The starting design is a 221-residue antibody Fv modelled against a peptidase C-terminal archaeal/bacterial domain-containing protein from an Anaerolineaceae bacterium. It lies across several target strands and their adjoining loops.

Target: MSNAVKLPLIVGTPMTGIVTPTGNDVLGFSLEVQEGSTLELSFSKLSGNLNLGVVVLSPDNRVVFYGGLVLSDSLSTRFMLQEAGQYTIGVFRVELLPPDAPEATAFQVQGAINP

Starting design: VH: EVQLQQSGPELVQPGASVKISCKTSGYILNDANVHWVKQSHGKSLEWIGGIIAIFGAPSYKQSFKDKATLTVDKSSSTAYMELNSLTSEDSAVYYCATFTLNYWGQGTLVTVSA VL: DILLTQSPAILSVSPGERVSFSCRASQSGDGSAHWFQQRINGSPRLLIEYASSLKSGIPSRFSGSGSGTDFTLTINSVESEDIADYYCQQQYQPVYTFGSGTKLEIK

The two are predicted to dock like this:
């Protein structure tokens, strides 16, 4: 993930961002985790017409969760993080037939860590 | 329209390897990321693994870790799965599907002859 | 890994009847189940994501519900074109698991 800008995720606070029709980059959010913590993840599309995906990466860049907002405007999920360290939540555009007028698409992501 | 076109059926000998391709078409950003799924005749769907090329190494179900190798060529929007050391138990239809599982390929029949 | 148990293995109903497909996950807290239809000789087809969100183009007679470990797919008036296998699916770290499937038959 060479083009990502990683911003610290403020635990329990909604973080927002925008995915543009011309951008190929992943918007990344980082959080520090203690072993055995539970992540409560909420991800929603606020505006725009692009299909979005979210991924959660372990400290060694293995995928531990991924989902998409193709049929839905939001998702919530909850799972245990098995390793301590810095996790990354990445938001990116997924495949889609091009809309006639693609629009910049705003999203909100929120992560809560429960030891 | 997003479409996944898989390579054609394979008839192979035990011990051989096979490489299945999955070419995506349509407007595609960051979606060379696919899942691979096995379905033996008359059986349920079994996830093999998935690859998100921009994030690094593929993930595998433990039972397929030494059987399958997943790769992606982003410049051609094509994902590949190589199956090695084939046995009759590997005879199945193999599907690729997009990262969000909302689009699936047509399936590739692999038959390992005795 | 999550185990997804679908019951029953076979549903045999008359046209026009309401039918429900059950999916139970062995572990809570993994979010919502997704549902797939597979007709004979066809590829799997996404019907519902995140328990209840119906894919565009899928008939409105299909609906989904549930949370935690128990999920249900419902067809409120079965039609002959609904003859298929139905699978639930979830993920956990990052393993994807499909249920064993329920075959729908029309009497």
């Amino acid at each position: 993930m060479s083009n990502a800008v990683k911003l610290p995720l403020i635990v329990g606070t909604p973080m927002t961002g925008i995915v543009t029709p011309t951008g190929n980059d992943v918007l990344g959010f980082s959080l520090e985790v203690q072993e055995g913590s539970t992540l409560e993840l909420s991800f929603s599309k606020l505006s725009g017409n692009l299909n979005l995906g979210v991924v959660v990466l372990s400290p060694d860049n293995r995928v531990v969760f991924y989902g998409g907002l193709v049929l839905s405007d939001s998702l919530s999920t909850r799972f245990m993080l098995q390793e301590a360290g810095q996790y990354t939540i990445g938001v990116f555009r997924v495949e889609l037939l091009p809309p006639d007028a693609p629009e910049a698409t705003a999203f909100q992501v929120q992560g809560a860590i429960n030891p | 329209e997003v479409q996944l076109q898989q390579s054609g059926p394979e008839l192979v000998q035990p011990g051989a390897s096979v490489k299945i391709s999955c070419k995506t078409s349509g407007y595609i950003l960051n979606d060379a990321n696919v899942h691979w799924v096995k379905q033996s005749h008359g059986k349920s769907l079994e996830w093999i693994g998935g690859i998100i090329a921009i994030f690094g190494a593929p993930s595998y179900k433990q039972s397929f870790k030494d059987k399958a190798t997943l790769t992606v060529d982003k410049s051609s929007s094509t994902a590949y799965m190589e199956l090695n050391s084939l046995t009759s138990e590997d005879s199945a239809v193999y599907y690729c599907a997009t990262f969000t599982l909302n689009y699936w390929g047509q399936g590739t029949l692999v038959t390992v002859s005795a | 890994d999550i185990l997804l148990t679908q019951s029953p293995a076979i549903l045999s109903v008359s046209p026009g009847e309401r039918v429900s497909f059950s999916c139970r996950a062995s572990q809570s807290g993994d979010g919502s189940a997704h549902w797939f239809q597979q007709r004979i000789n066809g590829s799997p087809r996404l019907l519902i994501e995140y328990a209840s969100s119906l894919k565009s183009g899928i008939p409105s007679r299909f609906s989904g519900s549930g949370s935690g470990t128990d999920f249900t797919l419902t067809i409120n008036s079965v039609e002959s074109e609904d003859i298929a296998d139905y699978y639930c699916q979830q993920q956990y770290q990052p393993v994807y698991t499909f249920g064993s499937g329920t075959k729908l038959e029309i009497k």

Numbering is sequential along each chain and follows no antibody scheme. Target Y66 is central, surrounded by VH H35, I52 and F99 and VL Q91 and Y96. VH F55 covers a hydrophobic patch of target M1, V26, V55, L57 and F92, while VL CDR2 and nearby framework meet target L71 and S72. All structures and effects described here come from prediction, and no binding was measured. Each step is compared with the reference, the best design so far, and mutations carry forward only where stated.

Step 1 combines VH I52Y and VL E49K. The isoleucine rests on target Y66, and the glutamate hydrogen-bonds to target L71 and S72. When both mutations enter the reference, predicted binding declines. The variant cannot be placed reliably, so contacts cannot say whether added bulk or reversed charge is responsible.

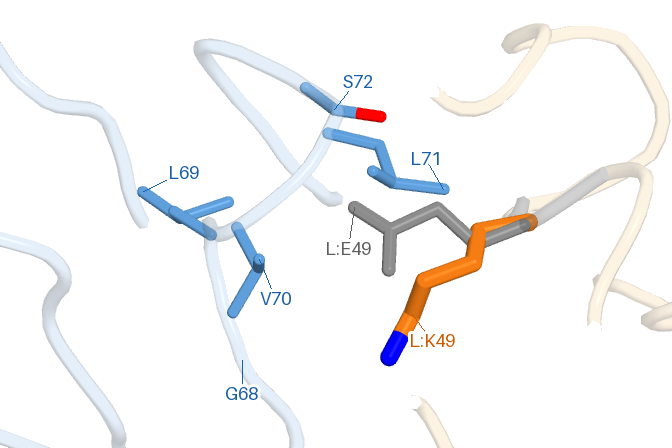
VL E49K overlaid on the reference pose near target G68 to S72, with the old side chain gray, the new one orange and target residues blue. The close-ups each come from a single predicted structure, whose polar contacts are dashed; the text goes by what most predictions agree on, which may be fewer bonds.

Step 2 makes VL L54I, at a residue that only grazes target L71. Predicted binding moves in neither direction. Isoleucine is equally peripheral, which probably explains the tolerance.

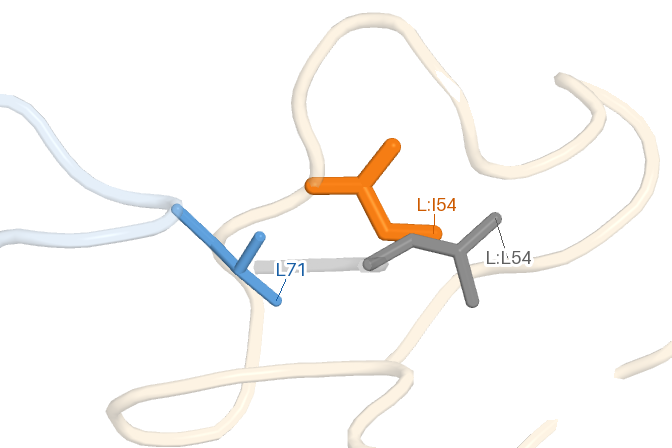
VL L54I beside target L71.

Step 3 pairs VL S53R with VL P94L. The serine touches target L71 and hydrogen-bonds to S72, and the proline contacts target V63. The pair seems to leave predicted affinity where it was. In a shifted pose, leucine reaches along target V63 to Y66 while arginine gives up the hydrogen bond, so gain and loss may cancel.

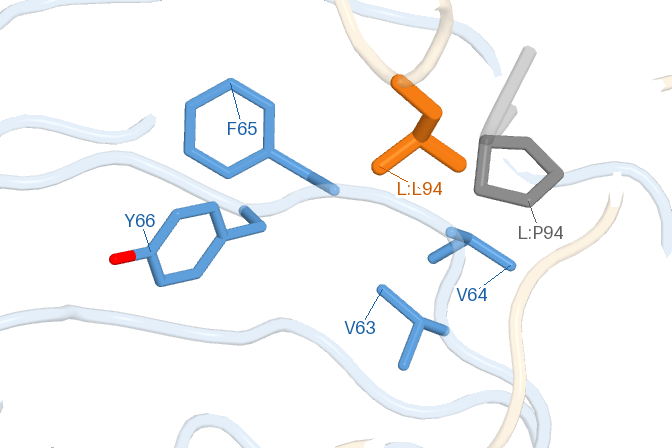
VL P94L with target V63, V64, F65 and Y66.

Step 4 introduces VL P94N and VL Y96W, at CDR3 residues touching target V63 and Y66, respectively. Once they are made, the Fv is predicted to bind more tightly, and this variant becomes the reference. Asparagine stays against target V63, but tryptophan only brushes Y66. The benefit may be partly indirect, since VH gains contacts with target V63, G68 and L97, although it loses others with F92 and R93. Neither mutation can be credited alone.

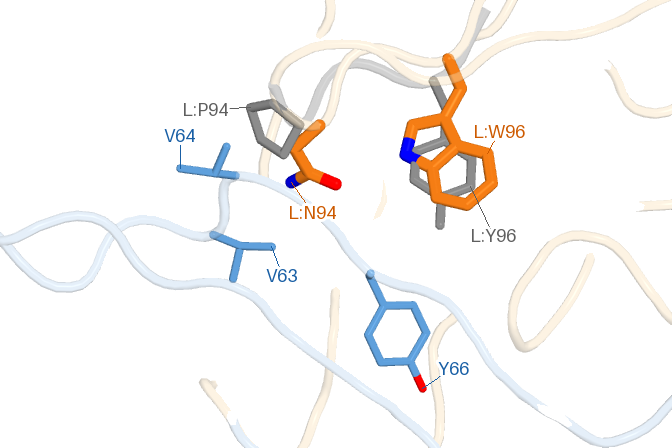
VL P94N and Y96W with target V63, V64 and Y66.

Step 5 makes VH N102T and VH Y103P. The asparagine has no persistent contact, while the tyrosine lies against target L96 and L97. The pair is predicted to be strongly affinity-reducing. Proline retains only target L96, threonine hardly reaches it, and VH F99 loses target G68. Proline removes an aromatic surface and a backbone NH, which may distort the base of CDR3.

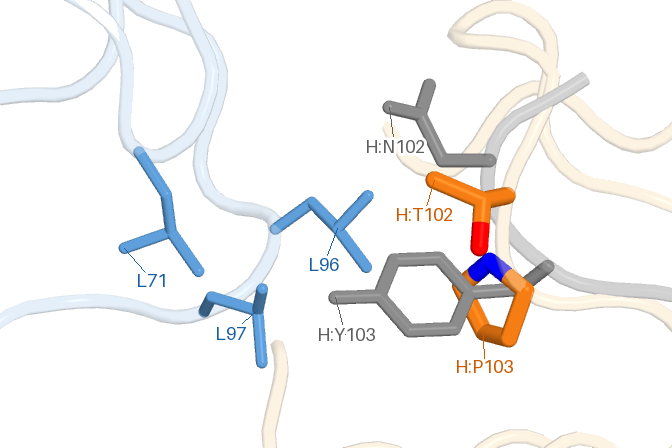
VH N102T and Y103P with target L71, L96 and L97.

Step 6 tests VH F99L, replacing a CDR3 ring that touches target Y66, G68, V70, V94 and L96. With leucine in place, the Fv is predicted to outbind the reference, and the mutation is kept. Leucine contacts only target Y66, but VL W96 now settles against that ring too, and VL S53 regains its hydrogen bond to target S72. A smaller aliphatic side chain may let both chains fit better around target Y66, despite touching less itself.

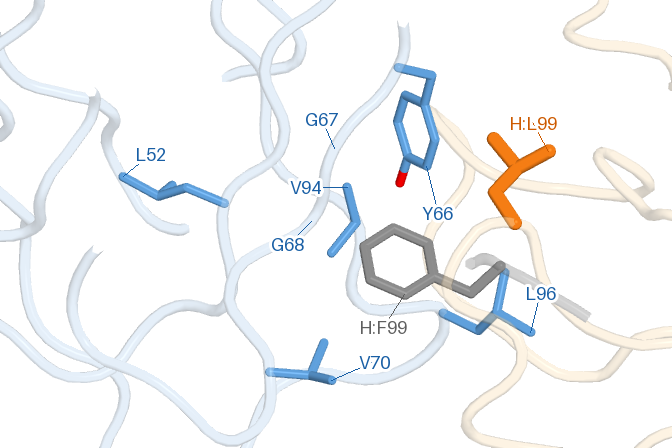
VH F99L among target Y66, G68, V70, V94 and L96.

Step 7 makes VL Q93G, at a CDR3 glutamine that hydrogen-bonds to the target M80 backbone. When glycine is introduced, modelled binding declines. It only skims the nearby strands, and the backbone bond from VL D30 to target T77 also disappears. The glutamine probably anchors this edge of the interface.

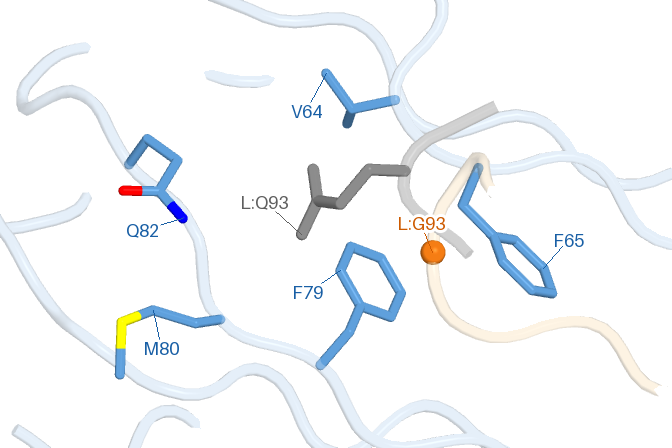
VL Q93G near target F65, F79, M80 and Q82.

Step 8 combines VH T100N and VL K55A, whose original side chains lie against target V70 and L71, respectively. Predicted binding moves upward, and both mutations join the reference. Asparagine keeps target V70 and adds packing and a hydrogen bond with Y66, while alanine largely releases L71. A polar partner for the central tyrosine is a plausible cause, though the mutations are not tested separately.

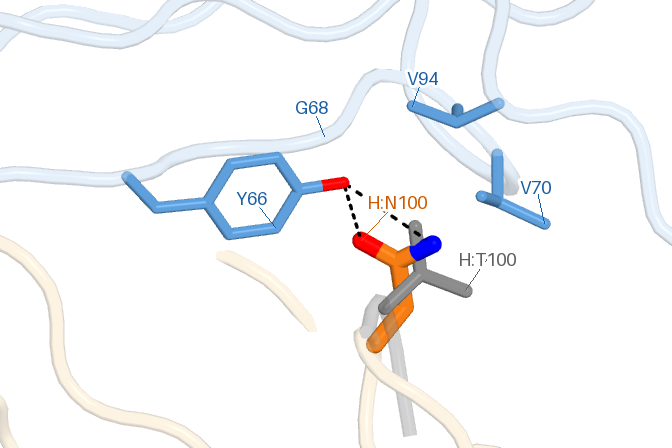
VH T100N with target Y66, G68, V70 and V94.

Step 9 pairs VL S53N with VL Q93G, at residues hydrogen-bonded to target S72 and M80, respectively. Computed affinity appears to stay about where it was. Asparagine keeps the bond to target S72 and adds packing on that loop, while VL Y92 takes over the bond to the target M80 backbone. Either could offset the missing glutamine.

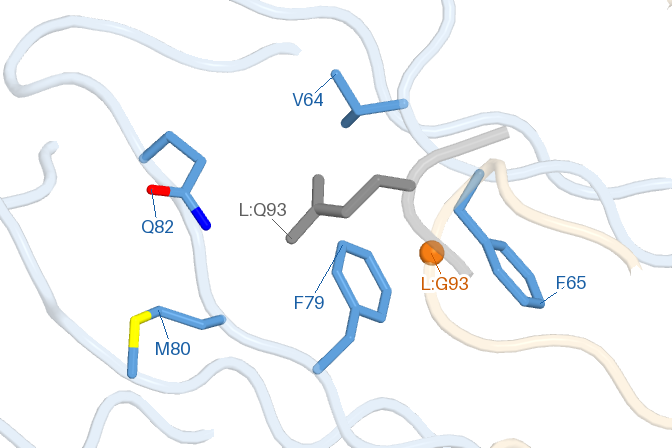
VL Q93G with target V64, F65, F79, M80 and Q82.

Step 10 makes VH L99Y, at the leucine on target Y66, together with VL Q93G, at the glutamine touching target M80 and Q82. Once both are present, the Fv is expected to bind far more loosely. Tyrosine still meets target Y66, but the glutamine's contacts vanish and VL D30 loses target F65 and T77. A ring restored at VH 99 may compound the cost of the glycine.

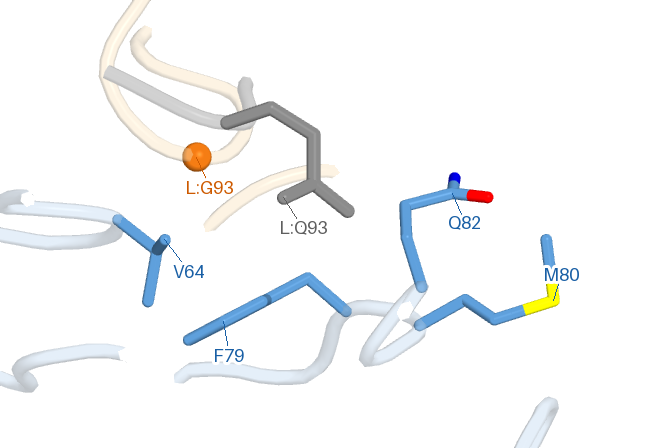
VL Q93G beside target V64, F79, M80 and Q82.

Step 11 combines VH L99Y and VL W96Y, both at residues resting on target Y66. The prediction classes the pair as strongly affinity-reducing. VH Y99 lies against target V94 and L96 instead, and VL Y96 makes only glancing contact with target Y66. Disrupted packing around that ring is the likely cause.

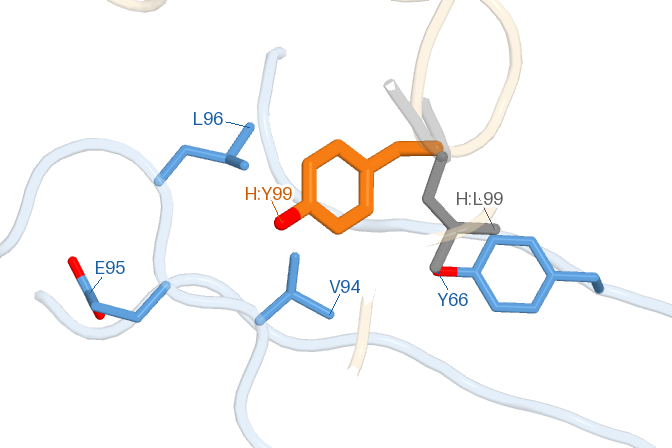
VH L99Y with target Y66, V94, E95 and L96.

Step 12 introduces VL G29R and VL E49P. The glycine grazes target R78, while the glutamate touches target L71 and hydrogen-bonds to S72. With these in place, the Fv roughly matches the reference in predicted binding. Neither new residue holds a contact, but the pose shifts, and the backbones of VH I28 and F55 bond to target L96 and N61, respectively, perhaps compensating.

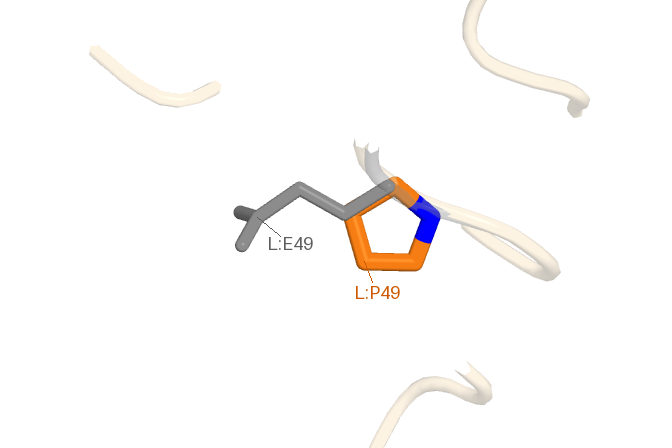
VL E49P with the earlier binder overlaid on the new pose and no target residue near enough to draw.

Step 13 makes VH G26E, at a glycine just within reach of target L96 and L97, and VH L99R, at the leucine on target Y66. When they are introduced, predicted binding falls sharply. The Fv takes a different pose, with arginine forming a salt bridge to target E95 and the new glutamate lacking a stable partner. The charge pair apparently cannot replace the central hydrophobic fit.

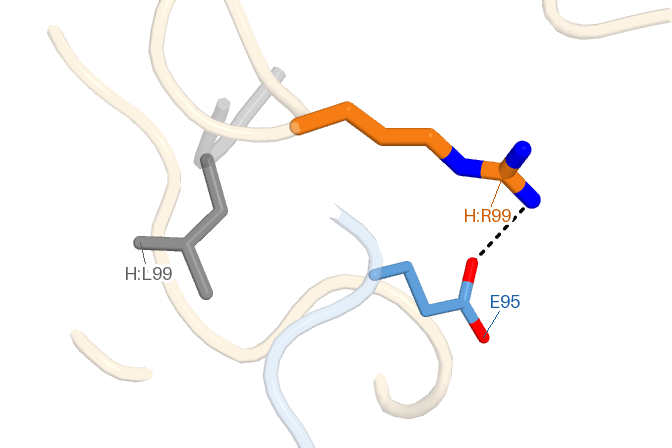
VH L99R and target E95, with the earlier binder overlaid on the new pose.

Step 14 tests VH L99I at the same contact with target Y66. Predicted binding shows no clear movement. Isoleucine also rests on the ring, suggesting that size and aliphatic character matter more here than branching.

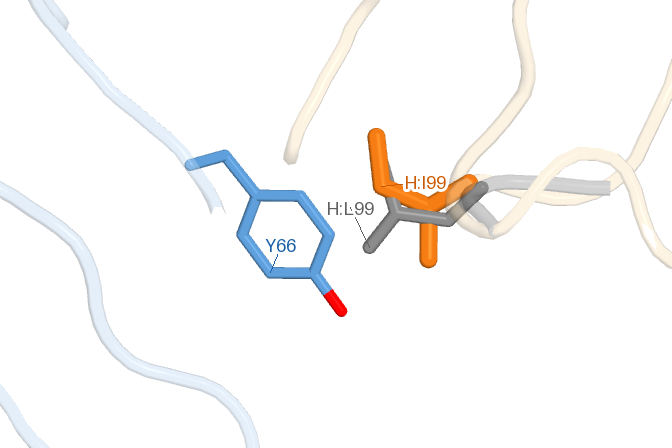
VH L99I beside target Y66.

Step 15 pairs VH L29F with VL N94P. The leucine touches target R93, and the asparagine now hydrogen-bonds to the backbones of target V63 and V64. The pair appears to leave modelled affinity lower. Phenylalanine adds contact with target E95, but proline keeps only packing against V64. Lacking both a side-chain amide and a backbone NH, proline probably pairs poorly with this strand, although the phenylalanine may also contribute.

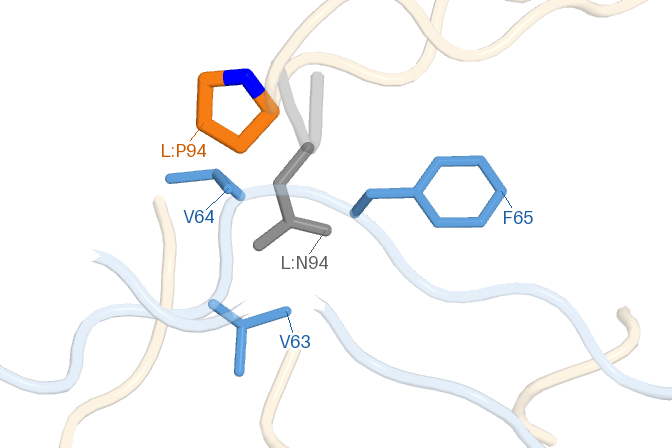
VL N94P with target V63, V64 and F65.

Step 16 makes VL D30R. This CDR1 aspartate lies against target F65 and F79, and its backbone bonds to target T77 and R78. Once arginine replaces it, the Fv is predicted to bind more loosely. Only marginal contact with target S76 to R78 remains. The longer side chain, or its positive charge near target R78, may push the loop off the strand.

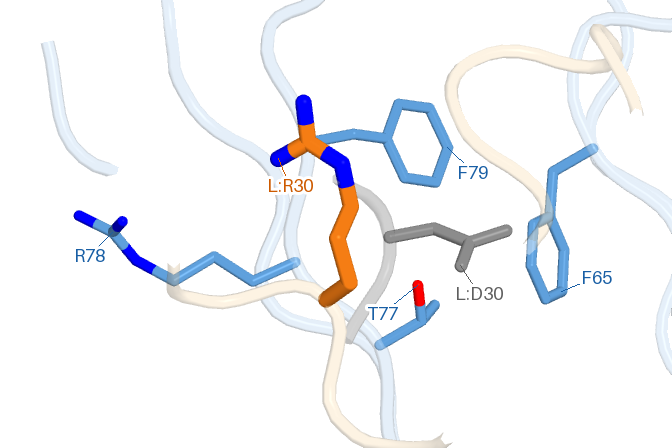
VL D30R with target F65, T77, R78 and F79.

Step 17 combines VH I28G and VL G29A. The isoleucine contacts target P98, and the glycine brushes target R78. The pair is computed to be affinity-neutral. VH G28 trades side-chain packing for a backbone bond to target L96, possibly an even exchange, while the alanine stays peripheral.

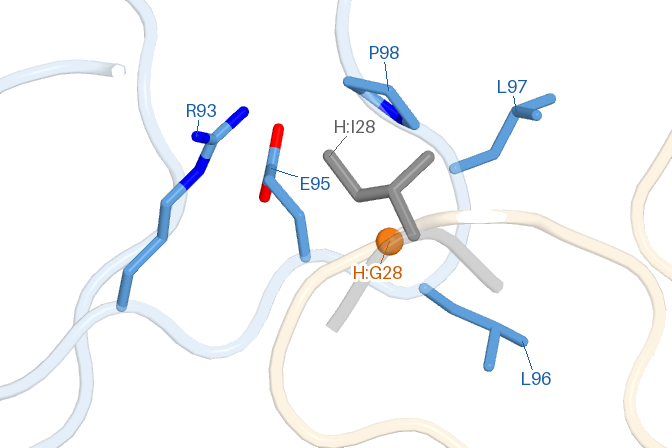
VH I28G near target R93 and E95 to P98.

The best design is the reference established in step 8, carrying VH F99L and T100N with VL K55A, P94N and Y96W. Its predicted binding is far better than that of the starting design, and its interface is modelled with confidence.

Final design: VH: EVQLQQSGPELVQPGASVKISCKTSGYILNDANVHWVKQSHGKSLEWIGGIIAIFGAPSYKQSFKDKATLTVDKSSSTAYMELNSLTSEDSAVYYCATLNLNYWGQGTLVTVSA VL: DILLTQSPAILSVSPGERVSFSCRASQSGDGSAHWFQQRINGSPRLLIEYASSLASGIPSRFSGSGSGTDFTLTINSVESEDIADYYCQQQYQNVWTFGSGTKLEIK

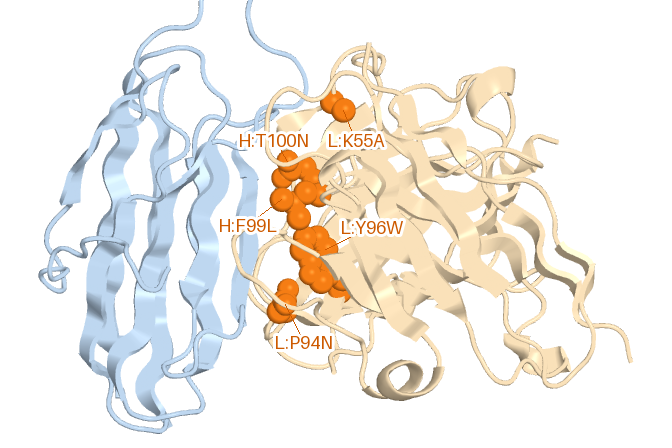
The final complex, with the target pale blue, the Fv pale orange and side chains that differ from the start as orange spheres.

The predictions favor a close fit around target Y66: a medium-sized aliphatic residue, leucine or isoleucine, at VH 99, a hydrogen-bonding asparagine at VH 100 and tryptophan at VL 96. They also favor hydrogen bonds to exposed target backbone, from VL N94 to target V63 and V64, VL Q93 to target M80 and VL D30 to target R78. Support for VH N100, VL N94 and VL W96 comes only from paired mutations. Aromatic residues cover the hydrophobic flanks, with VH Y103 on target L96 and VH F55, which is never varied, on the patch around target F92. VL 29, 53 and 54 and VH 28 appear more tolerant. The predictions disfavor an aromatic residue at VH 99, arginine at VL 30 and uncompensated glycine at VL 93. On paired evidence, they also argue against arginine at VH 99, proline at VH 103 or VL 94, and VH I52Y combined with VL E49K.